Fitting a helical minibinder to a Streptomyces DUF5753 protein

The site on this Streptomyces DUF5753 domain-containing protein posed a mixed chemical problem. Hydrophobic side chains on its helices, strands and loops lay among charged and polar groups, so a binder had to cover greasy surface without stripping those groups of water and leaving them unpaired.

The target sequence, possibly a single domain of the protein, was: MELLKNANQRPWWQDWSDVTARHLQTFVSFEATARRICTYEPRHLPTLLQTGEYARALSGARMPEATPSEVERLVEFHQKRVQRFEGSAEKKLICVIDELTLVRPYGDSGVMRRQIDRLIALADNPQFVMRIAELSRPNLPVMLGSTTLFEFDDKLLPEIVYAEHFDDASILQEAGQVHKWIKHFDRLRQVSLSREQSVHHLCKLREMLE

The starting 65-residue minibinder was: SNSGSGGGAQARREKRIRELFKAKMAVHDAIKAVEKSAPDDQAKINELFDLYHKLAYLLEEAYNA

Structure prediction before any mutation:
């Protein structure tokens, strides 16, 4: 009875505090409530797009002093985030995938191939709107660092932008700052490949890894 | 099927959601203030962090209900 009471009054992500930084748990608290998430991740694929194999390789590379058990715990956490997002059909992720993240390998070619297979499959899932920003696009409007817009219910809660730093994050709530971020993200989306062009590009990249 | 009181219940839900969000963000601001002024006080930071996530849980529950 006490365990059921505690589970009902605690967010699920607190069970992972042994392997998650405070700013990551804060991020997940917004992710859990958001209806729409807009993101640009310039250095790696957004977590909600990741396979477990990709997440494992990335986590190991980013945390060289972590034990294998700690890495596996973090991967389990990220896969739980994916499961909860996909299980809530009303939630949507809108992202621009920088092609640099597709060419920088994490794991071996098999890991990257299966990661690309997931992206191709997700293109048929209405919860995911993905566009590729090509390496060959001149004058790409570059965004600084990893940033994410969380949209909640438009009528109730203000939008926020979460900006990641090395070991912390900033939360932007001021309407002018949020509006500037939205305009920049929209510009980046406009010059990125369409859905169909992005899927075609993914298929070409996948063939290069066979 | 409560047709006669839907407006009142919705207004109370919306008020609760706004209040929980405001409280959560105020706790976030308090965490950032303590991290700046007293970074060694990890017990206080942890206490505020636990409160933040309890509010986040209640907000998710209210928002998704």
């Amino acid at each position: 009875m006490e365990l059921l009471k505690n589970a009902n009054q605690r967010p699920w992500w607190q069970d992972w505090s042994d392997v998650t930084a405070r700013h990551l748990q804060t991020f997940v608290s917004f992710e859990a409530t958001a209806r729409r998430i807009c993101t640009y991740e310039p250095r790696h694929l957004p977590t909600l797009l990741q396979t477990g194999e990709y997440a494992r390789a990335l986590s190991g590379a980013r945390m060289p002093e972590a034990t294998p058990s700690e890495v596996e715990r973090l991967v389990e956490f990220h896969q739980k985030r994916v499961q909860r997002f996909e299980g809530s059909a009303e939630k949507k992720l809108i992202c621009v995938i920088d092609e640099l993240t597709l060419v920088r390998p994490y794991g071996d070619s098999g890991v990257m191939r299966r990661q690309i297979d997931r992206l191709i499959a997700l293109a048929d899932n209405p919860q995911f709107v993905m566009r590729i920003a090509e390496l060959s696009r001149p004058n790409l409007p570059v965004m600084l660092g990893s940033t994410t817009l969380f949209e909640f219910d438009d009528k109730l809660l203000p939008e926020i932008v979460y900006a990641e730093h090395f070991d912390d994050a900033s939360i932007l709530q001021e309407a002018g700052q949020v509006h500037k971020w939205i305009k920049h993200f929209d510009r980046l989306r406009q010059v990125s490949l369409s859905r169909e062009q992005s899927v075609h590009h993914l298929c070409k990249l996948r063939e290069m890894l066979e | 099927s409560n047709s006669g009181s839907g407006g009142g219940a919705q207004a109370r839900r919306e008020k609760r959601i706004r209040e929980l969000f405001k409280a959560k963000m105020a706790v976030h601001d308090a965490i950032k203030a303590v991290e700046k002024s007293a970074p060694d006080d990890q017990a206080k930071i942890n206490e505020l962090f636990d409160l933040y996530h309890k509010l986040a849980y209640l907000l998710e529950e209210a928002y998704n209900a």

Every structure and outcome here was computed rather than measured, with changes in binding reflecting how a structure predictor rated each variant's interface. The binder met the target with two helices. A script made each mutant from the best design so far, called the parent, and all edits were to the binder.

The first mutant, K24F with Q42L, ranked far lower than the starting design. In helix 1, lysine 24 had only grazed target S29 and F30, and phenylalanine packed against both. However, leucine 42 in helix 2 lost the hydrogen bond to target R22, and binder Y52 moved its hydrogen bond from target S29 to T26. The added packing may not have paid for these polar changes.

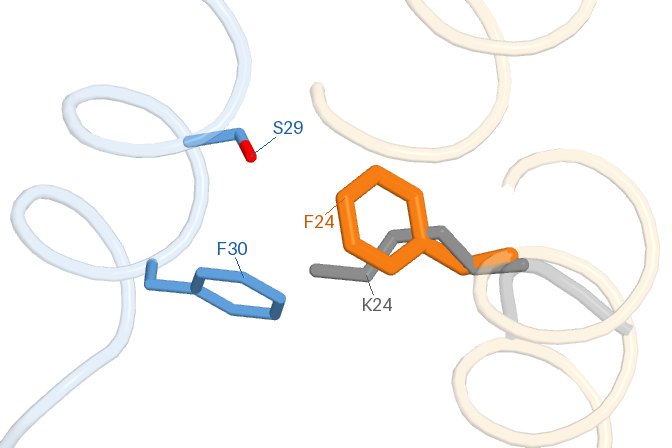
Binder edit K24F is shown with the old side chain in gray, the new one in orange, and target S29 and F30 in blue. Only one of the repeated predictions is pictured each time, with dashes for its possible hydrogen bonds; the text counts only contacts that most of the models share.

With H53I and A56M, both in helix 2, predicted affinity fell sharply. Isoleucine kept the histidine's contacts with target P11 and Q14 but lost Q25 and W13, including the hydrogen bond to W13. Methionine touched W13 as alanine had and also reached target S29, from which binder Y52 disengaged. Lost hydrogen bonds and crowding were both plausible causes.

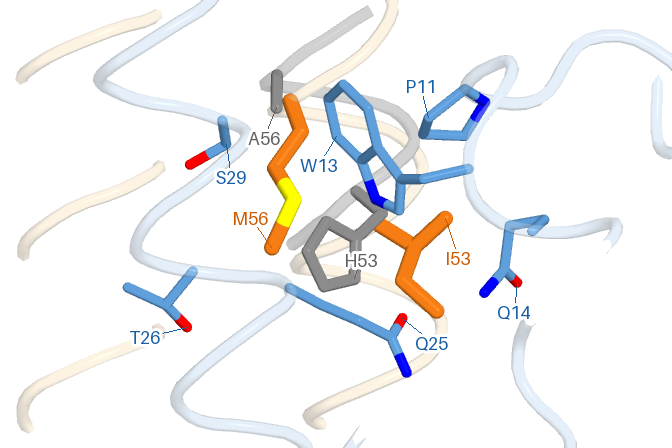
H53I and A56M are shown among target P11, W13, Q14, Q25 and S29.

F49L with L59I was predicted to diminish binding. In helix 2, leucine 49 kept the phenylalanine's contact with target R22 but not Q25, while isoleucine 59 only brushed T33, against which leucine had packed. Binder Y63 also lost its hydrogen bond to the target D153 backbone, suggesting a generally looser fit.

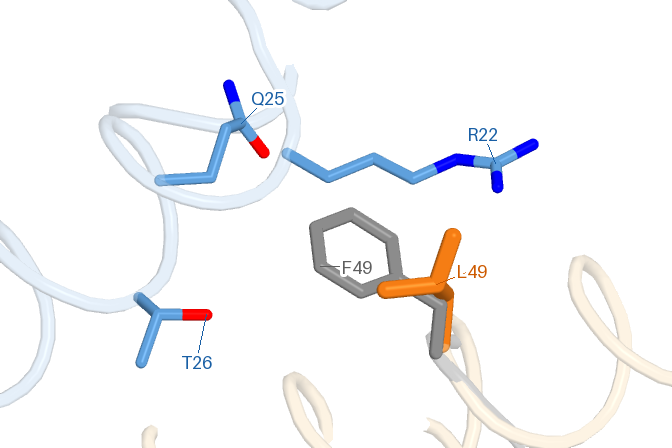
F49L is shown beside target R22, Q25 and T26.

For E35R alone, the predicted effect was strongly negative. This helix 1 glutamate sat near the like charge of target D168, so reversing it might have seemed attractive. Yet the mutant could not be placed reliably on the target, leaving no contacts to explain the result.

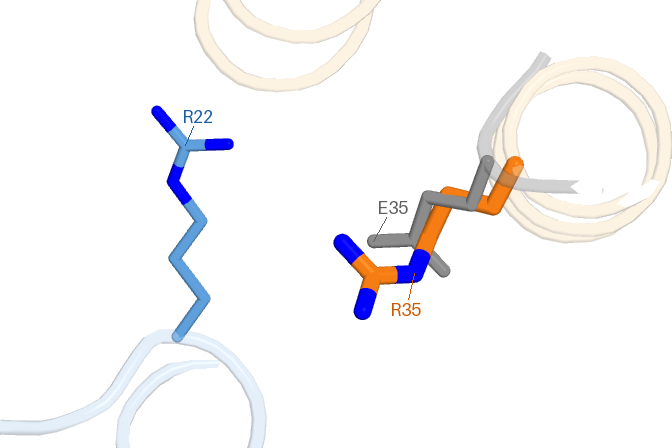
E35R is shown with target R22.

Combining E35D with Q42D gave lower predicted affinity. The shorter acid at 35 no longer sat close to target D168, and binder K32 gained a hydrogen bond to the target A169 backbone. Aspartate 42, however, lost the glutamine's bond to target R22, perhaps being too short despite its complementary charge. Packing on target T33 and R35 was also reduced.

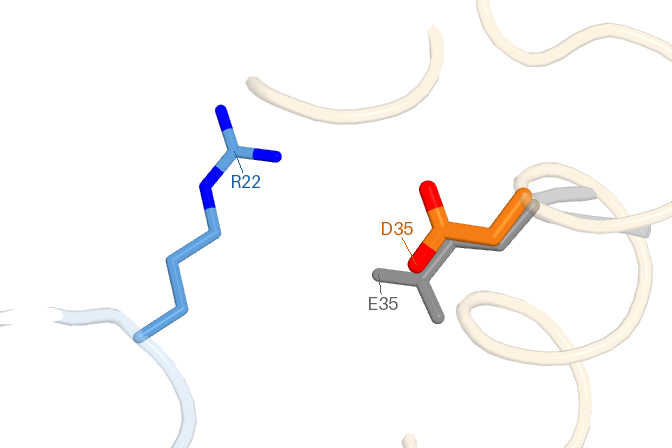
E35D is shown with target R22.

The mutant carrying M25K and F49Y ranked far lower and had no dependable bound structure. Methionine 25 in helix 1 had lain against target F30 and I171, a hydrophobic setting where a charged lysine would probably be costly. This pair alone could not say which edit was responsible.

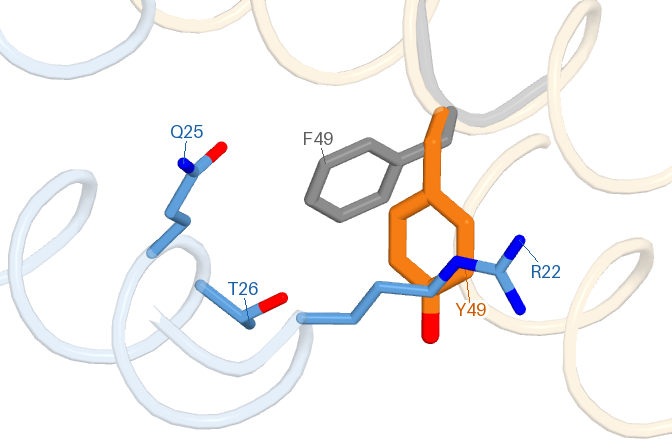
F49Y is shown near target R22, Q25 and T26, with the mutant laid onto the parent's pose.

F49Y by itself was predicted to boost binding, and this mutant became the parent. Tyrosine stayed against target R22 but left Q25, while binder M25 gained contact with target Q173. A ring with a hydroxyl may suit this polar neighborhood, though the contacts did not clearly explain the gain. The result pointed to M25K as the previous mutant's problem.

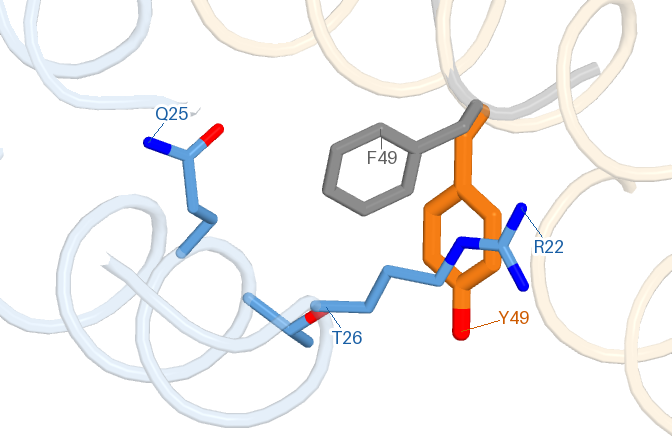
F49Y is shown beside target R22, Q25 and T26.

H28V with Y63M left predicted affinity about unchanged, so the parent stayed. Valine 28 in helix 1 scarcely reached target I171, where histidine had packed, and binder M25 lost I171 too. At the end of helix 2, methionine kept the tyrosine's contacts with target T33 and L157 but gave up D153 and its backbone hydrogen bond. Either these losses mattered little or the edits offset each other.

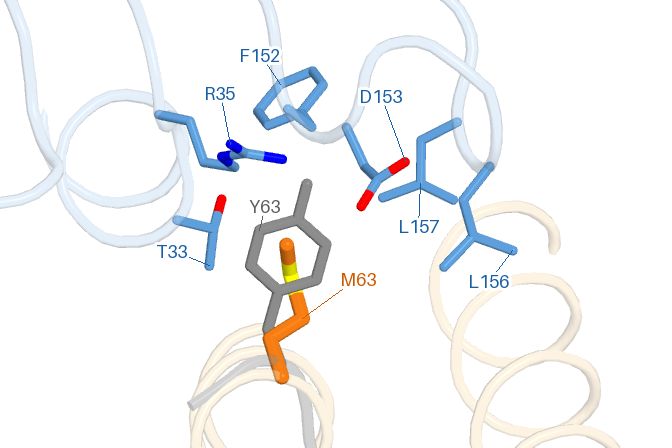
Y63M is shown among target T33, F152, D153 and L157.

Predicted affinity fell with N46E and H53S. Asparagine 46 in helix 2 had hydrogen-bonded to target R22, whereas glutamate hardly met it. Serine 53 retained target P11 and Q14 but lost Q25 and the hydrogen bond to W13, as isoleucine had. That repetition suggested a role for the histidine, although neither replacement was tested alone.

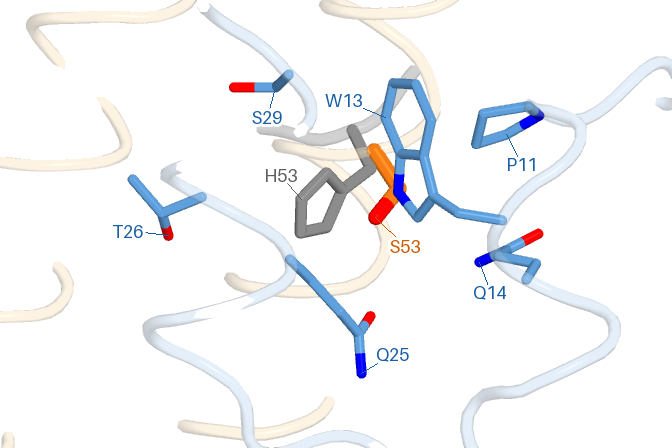
H53S is shown near target P11, W13, Q14 and Q25.

The predicted effect of K32R with E60I was negative. Arginine in helix 1 preserved the salt bridge to target D168 and added a hydrogen bond to the A169 backbone. In helix 2, isoleucine exchanged the glutamate's contact with target T33 and salt bridge to R84 for packing against W13. The lost charge pair seemed the likelier cost.

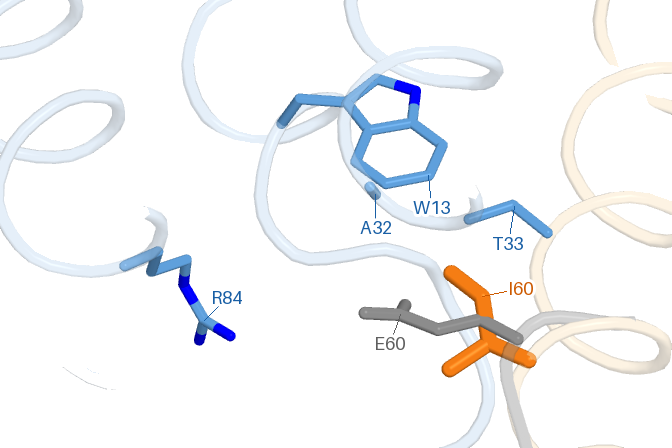
E60I is shown with target W13, A32, T33 and R84.

I17W and R18W together were predicted to diminish binding greatly. In helix 1, isoleucine had rested on target L157, while arginine had skimmed L156 and L157. Two adjacent tryptophans may have been too bulky for this loop, but the mutant's placement was too uncertain to show it.

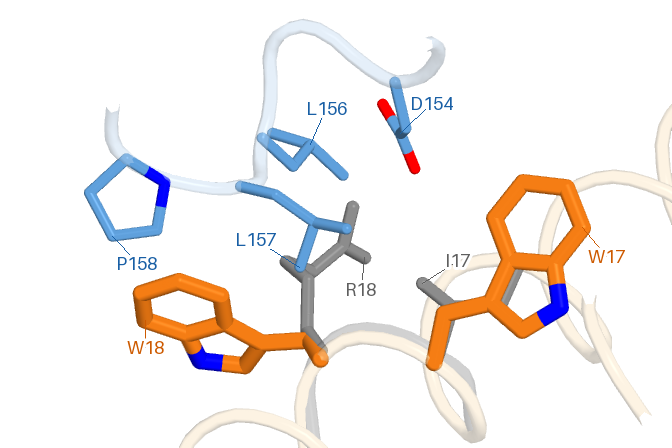
I17W and R18W are shown beside target D154, L156, L157 and P158.

L59V ranked about level with the parent and was not kept. The smaller side chain drew back from target T33, while binder F21 gained contact with target I160. Close packing at 59 appeared dispensable, hinting that F49L had been the costlier partner of L59I.

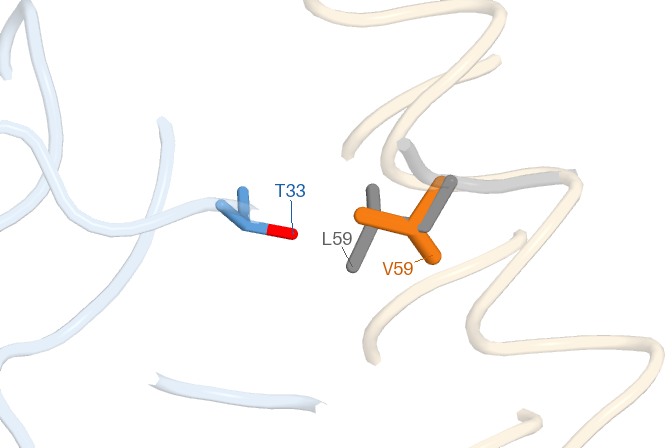
L59V is shown beside target T33.

E14K made no appreciable difference to predicted affinity and was also set aside. Both side chains at this helix 1 position lay against target L156, presumably through their carbon stems, which would make the terminal charge unimportant.

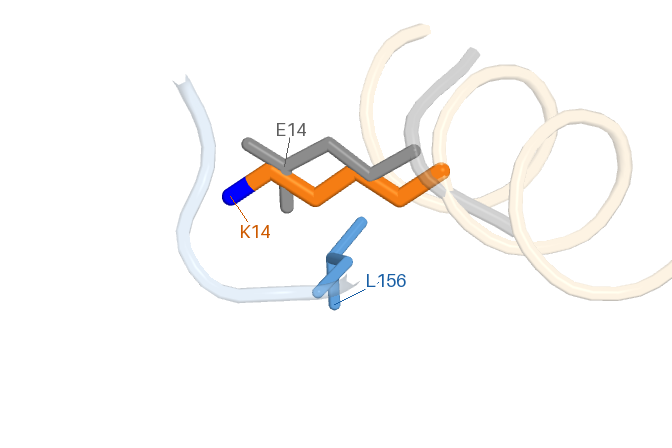
E14K is shown beside target L156.

With H28Y and Y52F, predicted affinity rose, giving a new parent. Tyrosine 28 kept target I171, reached T26 and hydrogen-bonded to the A169 backbone. In helix 2, phenylalanine 52 kept target T26 but traded S29 and its hydrogen bond for F30. Binder K24 now packed against target F30 and bonded to both the side chain and backbone of S29. The rings may have improved hydrophobic coverage while lysine took over the polar role, but neither edit could be credited separately.

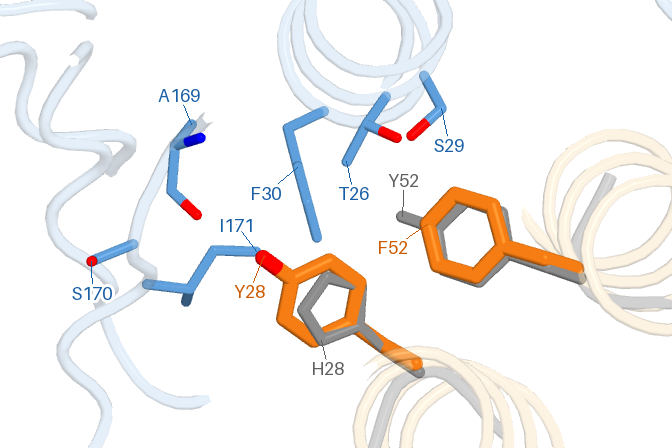
H28Y and Y52F are shown among target T26, S29, F30, A169 and I171.

The predicted effect of E61R was neutral, and the parent was retained. Glutamate 61 in helix 2 had made no lasting target contact, and arginine only glanced off target N6 and Q9. A new hydrogen bond from binder Y57 to target Q9 brought no evident benefit.

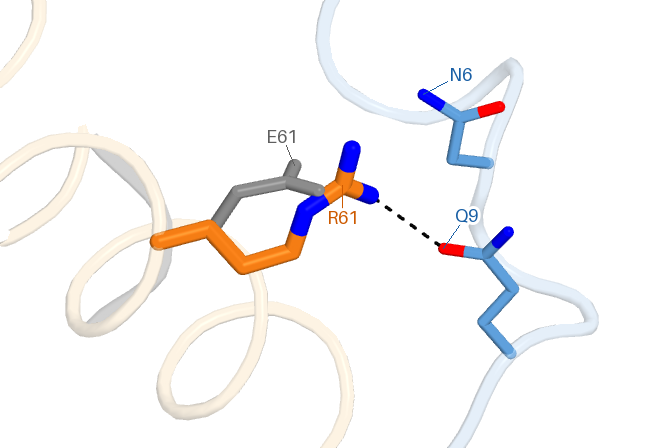
E61R is shown near target N6 and Q9.

L55F with Y63M ranked higher, and both edits were carried forward. Leucine 55 in helix 2 had lacked a stable partner, whereas the larger phenylalanine reached target L4. Methionine 63 again lost the bond to the target D153 backbone, but added F152 to T33 and L157. Binder D29 also gained a hydrogen bond to target Q173. The earlier neutral mutant containing Y63M made L55F a tempting explanation, but its parent and partner edit had differed.

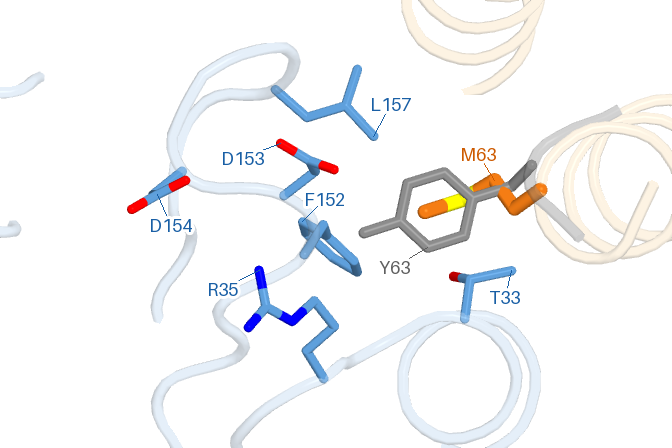
Y63M is shown with target T33, F152, D153 and L157.

After G4S, predicted affinity held steady, and the edit was not adopted. Neither residue in this loop near the binder's amino terminus made consistent contact with the target.

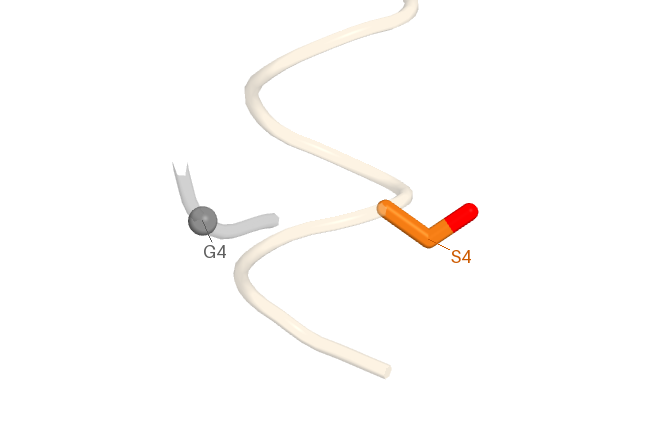
G4S is shown with the old binder laid onto the new pose and no target residue close enough to draw.

F21Q with K32R gave far lower predicted affinity, and no reliable complex emerged. Phenylalanine 21 in helix 1 had nestled against target F152, L157 and P158, and lysine 32 had paired with target D168. Since arginine had preserved that salt bridge before, a polar glutamine in the hydrophobic patch was the stronger suspect.

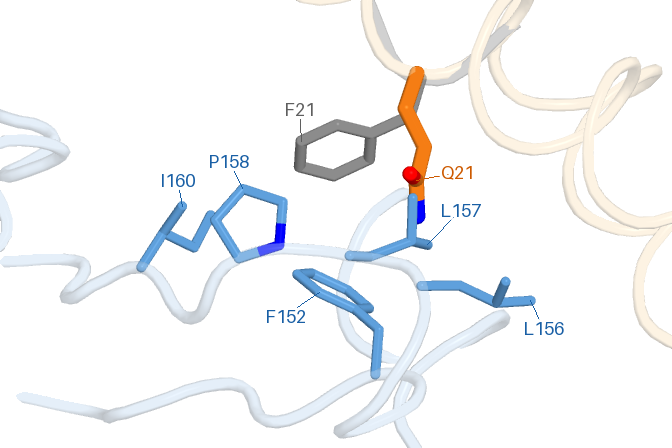
F21Q is shown near target F152, L157, P158 and I160, with the mutant laid onto the parent's pose.

The best design overall carried H28Y, F49Y, Y52F, L55F and Y63M. It ranked far higher than the start, and its interface was predicted with confidence.

Its sequence was: SNSGSGGGAQARREKRIRELFKAKMAVYDAIKAVEKSAPDDQAKINELYDLFHKFAYLLEEAMNA

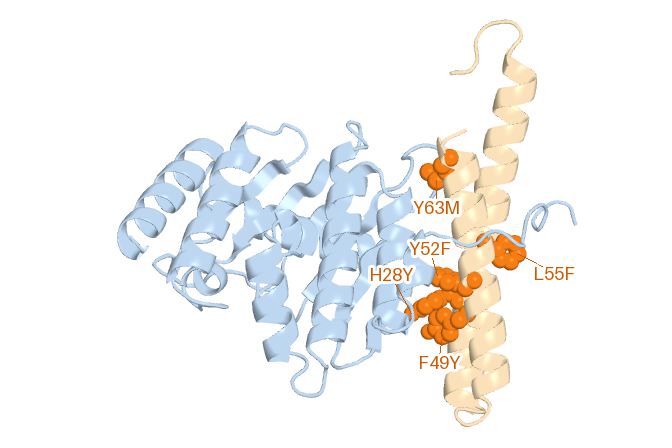
The whole final complex is shown with the target in pale blue, the binder in pale orange and the side chains that differ from the start as orange spheres.

Against this target, the predictions favored hydrophobic coverage from both binder helices. Helix 1 supplied an aromatic F21 for target F152, L157 and P158, a nonpolar M25 for F30 and I171, and the ring of Y28 for T26 and I171. Helix 2 supplied F52 for target T26 and F30, F55 for L4, and a flexible M63 for T33, F152 and L157. Tyrosine at 49, against target R22, was the only improvement isolated as a single edit.

The favored designs also kept polar partners around that packing: binder K24 for target S29, K32 for target D168, Q42 and N46 for target R22, H53 for target W13, and E60 for target R84. Binder positions 4, 14, 59 and 61 tolerated the single edits tried. The predictions argued against arginine at 35 and lysine at 25 and, less certainly because the edits came in pairs, against a polar residue at 21, tryptophans at 17 and 18, and giving up the polar contacts to target R22, W13 or R84.